The surface that this binder covers on the Activator of Hsp90 ATPase homolog 1-like protein from Alphaproteobacteria is largely nonpolar: a leucine-rich helix face and neighboring loops, edged with charged side chains. The binder is a helical miniprotein of 94 residues. All structures and binding effects described here are model predictions, and experiments might show otherwise.

Target sequence: MTAHLASVRIDAPFDTVFDALADGHRLGRWALGSMDLQPLAEAGLWRGTSLFDGTTAEVEIRPHRALGLIDFHLGPAGARVPRVSIRVTRGADWGQPEGTAMVAMTTWRAAWMDDARWARTCKTHELEVLLFKAQIETAFSAARTKP

Starting binder: SGVEEAMRRPGRALKLDEEERRVLREFIELVFPELAEKVRDLLELLRNAEEVSAESAERVIRELERVYERADRAERVIISIILGFAERIAEERR

Computed backbone of the complex, before any changes:
């Protein structure tokens, strides 16, 4: 298998969902391979720490709002590729309630990933979409229920 | 602060239906097999959540807290994600 897709409905509007998923300050709350994100000097560039082996890696977040797309470029400087992408669409376009979003996370298998590493990636991303759904819905509900 | 509290135990917000519980269980078993051995009762809770008493869920919580205290950084993150679900089950069945 060369690609994987995990998807979820999020009960929050497109802009809320897109902003949350494009926000590097929030990425480390759901991306288990890129925890504790710290911004770097170059715009859009972050450094995170992998839950799985403790190594650090840079991630470049490239949002494309007109397409509902967020590309996460991974790899060494000068050779980063969009190995992970999130596509955000409006739920109403698919017969879902107004004010919801349908979200897909796609991942390409890097050439260096053996079967075990790839399986881990796939299972991790299946969990991650549930995590960011919960986080975004909770934050959205809290914002509407003012203190 | 409300967002920070939700992040501390994000599993309390999860609506773990049967399929979502399976995703979480399979993740732990595949990705953290050594942790899976330490938390057998949690994995049973995830499989049979509809039939677990509040008393049993509270035992699982206490066991998880003990495992957490001795766990490495990665295991602690995973345990923290899951504790919220177990706490909700215990509260709902009481």
């Amino acid at each position: 298998m060369t690609a994987h897709l995990a998807s979820v409905r999020i009960d929050a509007p497109f802009d809320t969902v897109f902003d949350a998923l494009a926000d590097g300050h929030r990425l480390g709350r759901w991306a288990l391979g890129s925890m504790d994100l710290q911004p770097l000097a170059e715009a859009g560039l972050w450094r995170g720490t992998s839950l799985f082996d403790g190594t650090t890696a840079e991630v470049e977040i490239r949002p494309h709002r007109a397409l509902g797309l967020i590309d996460f470029h991974l790899g060494p400087a000068g050779a980063r590729v969009p190995r992970v992408s999130i596509r955000v669409t409006r739920g109403a376009d698919w017969g879902q309630p107004e004010g919801t979003a349908m979200v897909a996370m796609t991942t390409w298998r890097a050439a260096w990933m053996d079967d075990a590493r790839w399986a881990r990636t796939c299972k991790t991303h299946e969990l991650e979409v549930l995590l960011f759904k919960a986080q975004i819905e909770t934050a959205f509900s809290a914002a509407r229920t003012k203190p | 602060s409300g967002v920070e509290e939700a992040m501390r135990r994000p599993g309390r917000a999860l609506k773990l239906d049967e399929e979502e519980r399976r995703v979480l269980r399979e993740f732990i078993e595949l990705v953290f097999p050594e942790l899976a051995e330490k938390v057998r009762d949690l994995l049973e809770l995830l499989r049979n959540a509809e039939e677990v008493s509040a008393e049993s869920a509270e035992r699982v919580i206490r066991e998880l807290e003990r495992v957490y205290e001795r766990a490495d950084r990665a295991e602690r993150v995973i345990i923290s994600i899951i504790l919220g679900f177990a706490e909700r089950i215990a509260e709902e069945r009481r």

At the outset, the binder's second helix lays Val23, Leu24 and Phe27 against target Leu127, while binder Glu26 pairs with target Lys123. The first helix and the loop after it reach target Arg29, Leu130 and Ala134, and the sixth helix covers target Leu51. Each variant mutates the template, meaning the best binder so far.

With p.Glu26Val, predicted affinity is lower, and the starting design remains the template. Valine gives up the salt bridge to target Lys123 and only grazes target Leu51. The binder also shifts, its Leu14 leaving target Ala134, so the cost cannot be assigned to the salt bridge alone.

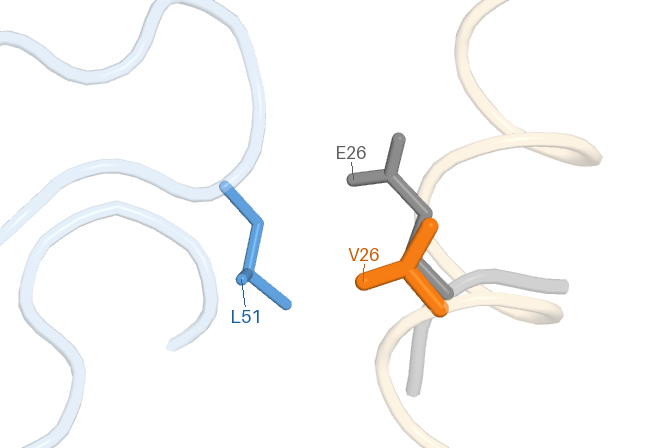
The p.Glu26Val site near target Leu51, with the old binder laid onto the new pose, the old side chain gray, the new one orange and the target residue blue. The close-ups each come from a single predicted structure, whose polar contacts are dashed; a bond that most other predictions lack is treated as absent in the text.

The mutation p.Met7Phe, in the first helix, is favored by the calculation and gives the new template. Methionine touches target Arg29 and Gln135, whereas phenylalanine lies among target Arg29, Trp30, Leu32, Met35 and Leu131. A broad, rigid ring probably fills this mostly hydrophobic patch better than a flexible chain.

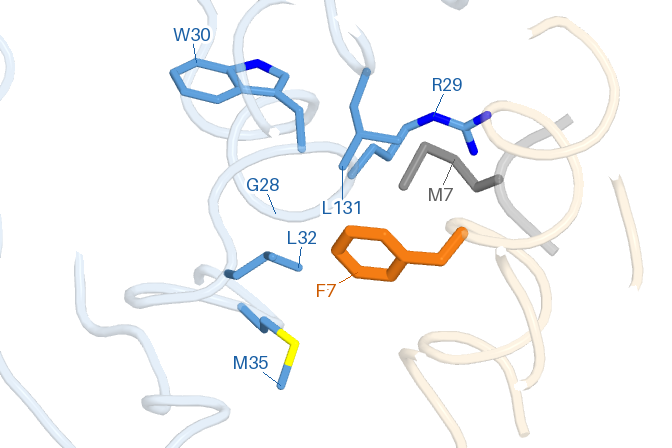
The p.Met7Phe site with target Arg29, Trp30, Leu32, Met35 and Leu131, the old binder overlaid on the new pose.

Predicted affinity is essentially unchanged by p.Glu26Ala, which is not carried forward. Alanine still rests against target Lys123 without pairing with its charge. The salt bridge seems to contribute little, as is common where water competes for both partners.

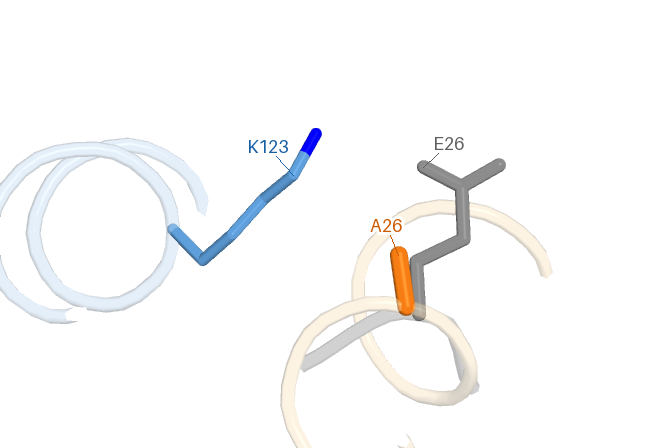
The p.Glu26Ala site beside target Lys123.

The variant p.Ala6Asn + p.Ala13Gly is expected to enhance affinity and becomes the template. Beforehand, these first-helix alanines lie against target Arg29 and Ala134, respectively. Afterward, Asn6 merely brushes target Arg29, and Gly13 skims target Ala134 and Thr138. Such light contacts do not explain the gain, and neither mutation can be credited separately.

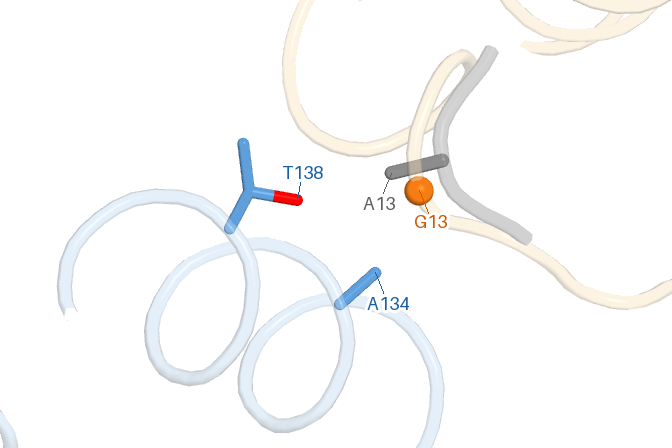
The p.Ala13Gly site with target Ala134 and Thr138.

The calculation strongly disfavors p.Glu26Tyr, so the template keeps its glutamate. Tyrosine loses both the packing and the charge pairing with target Lys123, making only glancing contact with target Leu51. Since alanine is tolerated here, difficulty accommodating the bulky ring is a likelier cause than the missing charge.

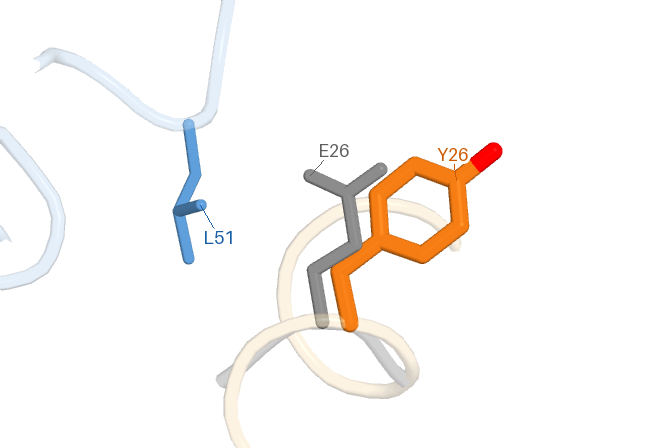
The p.Glu26Tyr site near target Leu51, the old binder overlaid on the new pose.

In the loop after the first helix, p.Leu14Ala is expected to reduce affinity greatly and is set aside. Leucine spans target Leu130 and Ala134, while alanine leaves both and scarcely reaches target Glu137. Binder Pro10 also parts from target Leu131, suggesting that the leucine anchors this stretch to the nonpolar helix face.

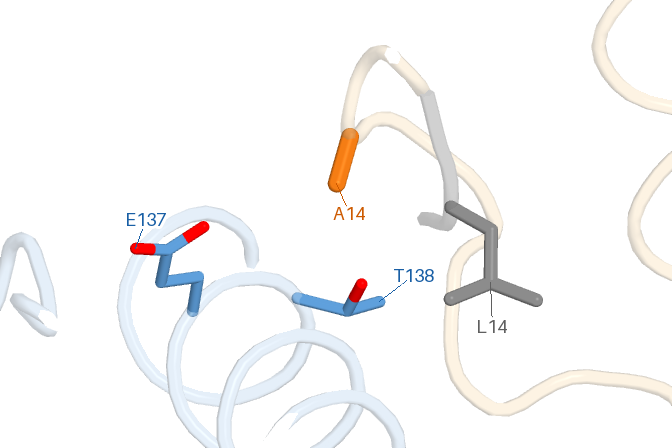
The p.Leu14Ala site with target Glu137 and Thr138, the old binder overlaid on the new pose.

For p.Phe27His, predicted affinity is far lower, and the template stands. Phenylalanine reaches from the second helix to target Leu32, Phe52, Lys123, Thr124 and Leu127, but histidine finds no lasting partner. The binder moves, and its Phe7 loses target Trp30 and Leu131. A smaller, more polar ring appears poorly suited to this hydrophobic center.

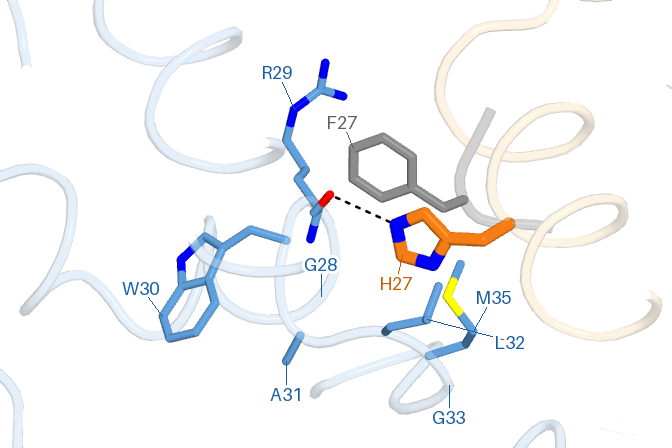
The p.Phe27His site with target Arg29, Trp30, Leu32 and Met35, the old binder overlaid on the new pose.

The calculation favors p.Pro10Ile, which joins the template. Isoleucine keeps proline's contact with target Leu131 and adds target Gln135. Binder Asn6 gains a hydrogen bond to the backbone of target Arg29, and binder Leu14 now meets target Leu131, although binder Val3 and Phe7 give up some packing. Both the larger nonpolar side chain and the removal of a proline from the first helix may contribute.

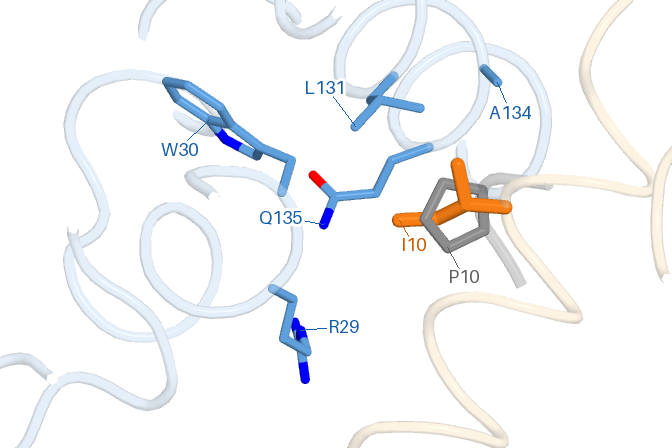
The p.Pro10Ile site with target Arg29, Trp30, Leu131, Ala134 and Gln135.

The pair p.Glu20Asp + p.Arg88Gly leaves predicted affinity about the same and is not adopted. Aspartate, like glutamate, leans from the second helix onto target Leu130. Binder position 88, in the sixth helix, has no persistent target contact with either residue, consistent with a neutral result.

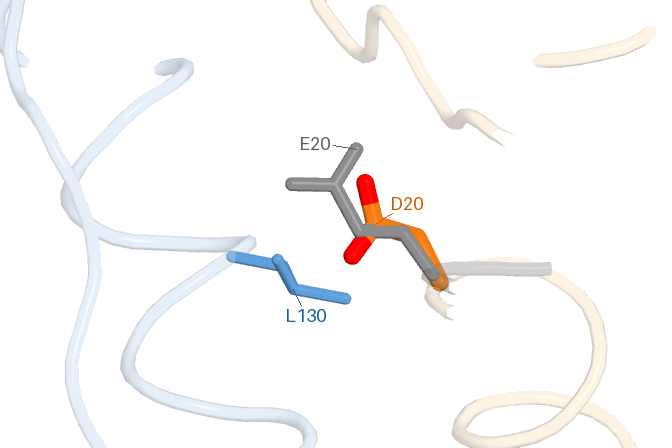
The p.Glu20Asp site beside target Leu130.

The calculation neither favors nor disfavors p.Glu26Asn, and glutamate stays. Asparagine preserves the packing against target Lys123 without a salt bridge, again suggesting that the charge is dispensable.

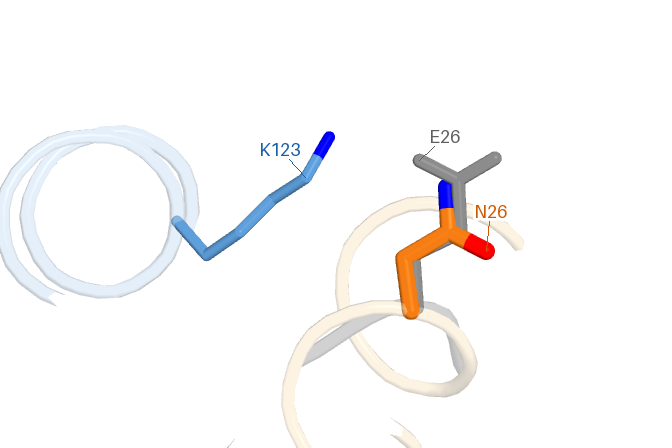
The p.Glu26Asn site beside target Lys123.

With p.Ile10Val, little change in affinity is expected, so the template retains isoleucine. The shorter valine lets go of target Gln135 but holds target Leu131. A branched nonpolar residue against that leucine seems sufficient.

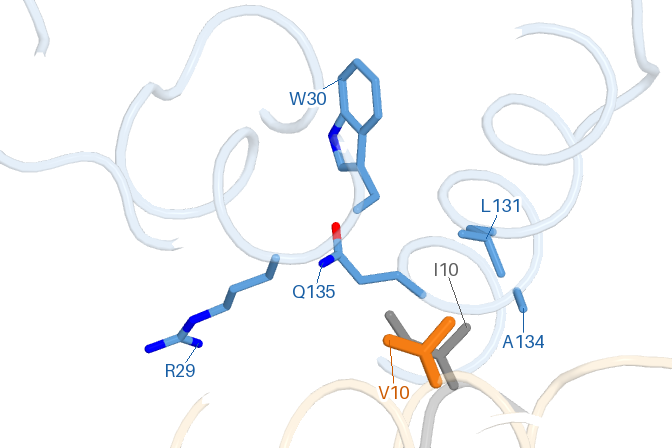
The p.Ile10Val site with target Arg29, Trp30, Leu131, Ala134 and Gln135.

The variant p.Asn6Arg roughly matches the template in predicted affinity and does not replace it. Arginine trades the hydrogen bond to the backbone of target Arg29 for a salt bridge with target Asp36. It also brings its positive charge close to that of target Arg29, so gains and penalties may cancel.

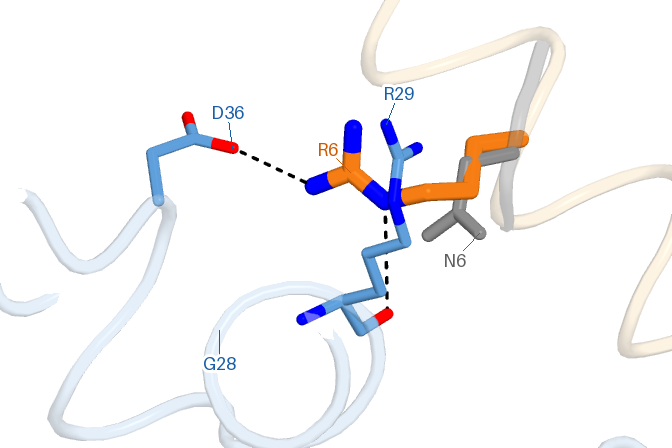
The p.Asn6Arg site with target Gly28, Arg29 and Asp36.

In the second helix, p.Val23His is about neutral in the calculation and is not kept. Valine touches target Glu126, Leu127 and Leu130, whereas histidine concentrates on Glu126 and forms a hydrogen bond to it. That bond, together with new packing of binder Leu16 against target Leu130, may offset the lost nonpolar contact.

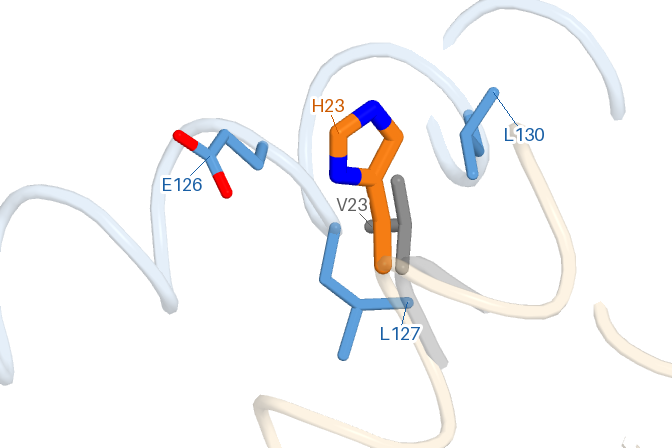
The p.Val23His site with target Glu126, Leu127 and Leu130.

The reversion p.Asn6Ala has no clear effect on predicted affinity, and asparagine remains. Alanine still lies against target Arg29 but lacks the hydrogen bond to its backbone. Asparagine thus seems unnecessary in this template. This hints that Gly13 matters in the earlier double mutation, although p.Ala13Gly is not tested alone.

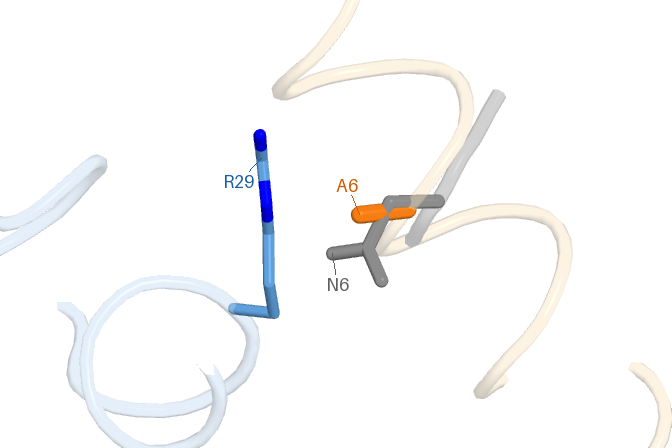
The p.Asn6Ala site beside target Arg29.

The mutation p.Phe7His is expected to reduce affinity, so phenylalanine is retained. Histidine forms a hydrogen bond with target Asp36 but abandons target Arg29, Trp30, Leu32 and Met35. The polar contact apparently fails to repay the loss of hydrophobic packing.

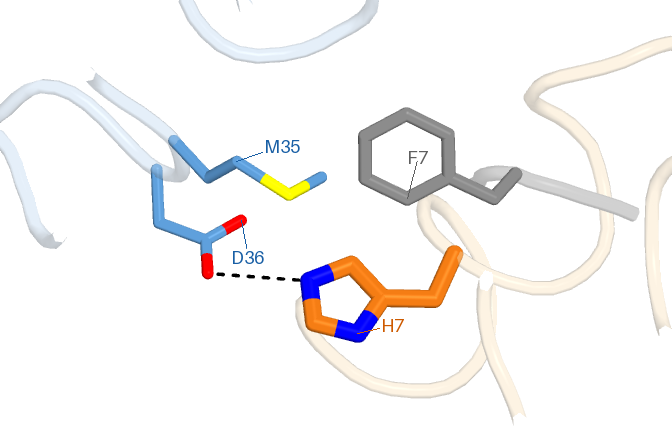
The p.Phe7His site with target Met35 and Asp36, the old binder overlaid on the new pose.

With p.Glu26Leu, predicted affinity stays about level, and the template is unchanged. Leucine forms no salt bridge and only brushes target Lys123. Its acceptance suggests that valine and tyrosine suffer from their shapes, branched near the backbone or large and rigid, more than from being hydrophobic.

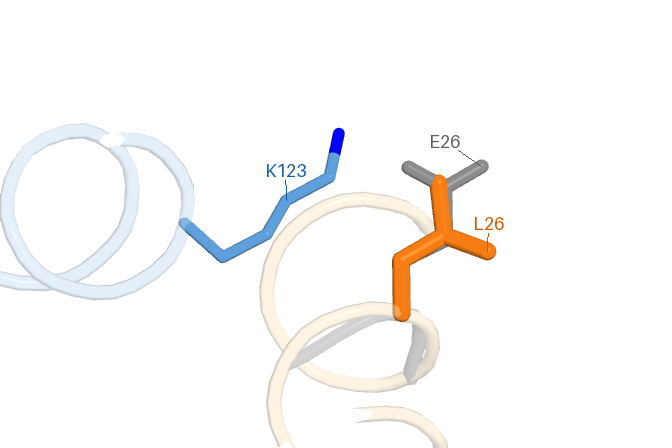
The p.Glu26Leu site beside target Lys123.

The best design overall carries p.Ala6Asn + p.Met7Phe + p.Pro10Ile + p.Ala13Gly. Its predicted affinity is far higher than that of the starting binder, and its interface is modelled with confidence.

Final binder: SGVEENFRRIGRGLKLDEEERRVLREFIELVFPELAEKVRDLLELLRNAEEVSAESAERVIRELERVYERADRAERVIISIILGFAERIAEERR

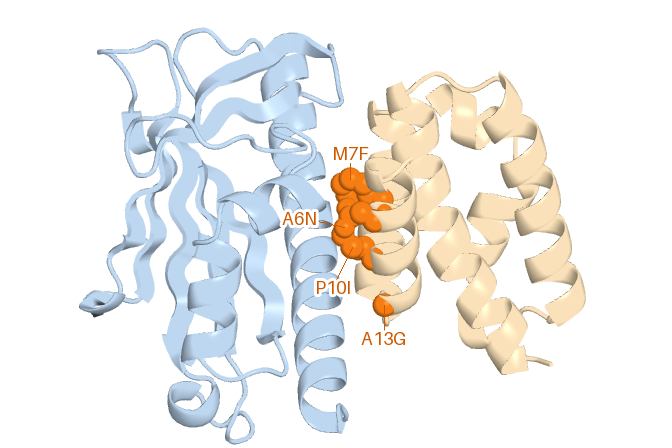
The whole final complex, with the target pale blue, the binder pale orange and the side chains that differ from the start as orange spheres.

Against this target, the predictions favor a binder built on hydrophobic anchors. Binder Phe27 sits against target Lys123, Thr124 and Leu127, binder Phe7 fills the patch around target Trp30 and Met35, and binder Leu14 covers target Leu130, Leu131 and Ala134. Binder position 10 is well served by isoleucine or valine in place of proline, and Gly13 is worth keeping, though its role is unexplained.

The binder's other tested interface positions allow more latitude. Position 6 accepts asparagine, alanine or arginine, position 23 valine or histidine, and position 26 glutamate, alanine, asparagine or leucine, so an added hydrogen bond or salt bridge is no assurance of higher predicted affinity. The calculations argue against histidine at either phenylalanine anchor, alanine at position 14, and valine or tyrosine at position 26.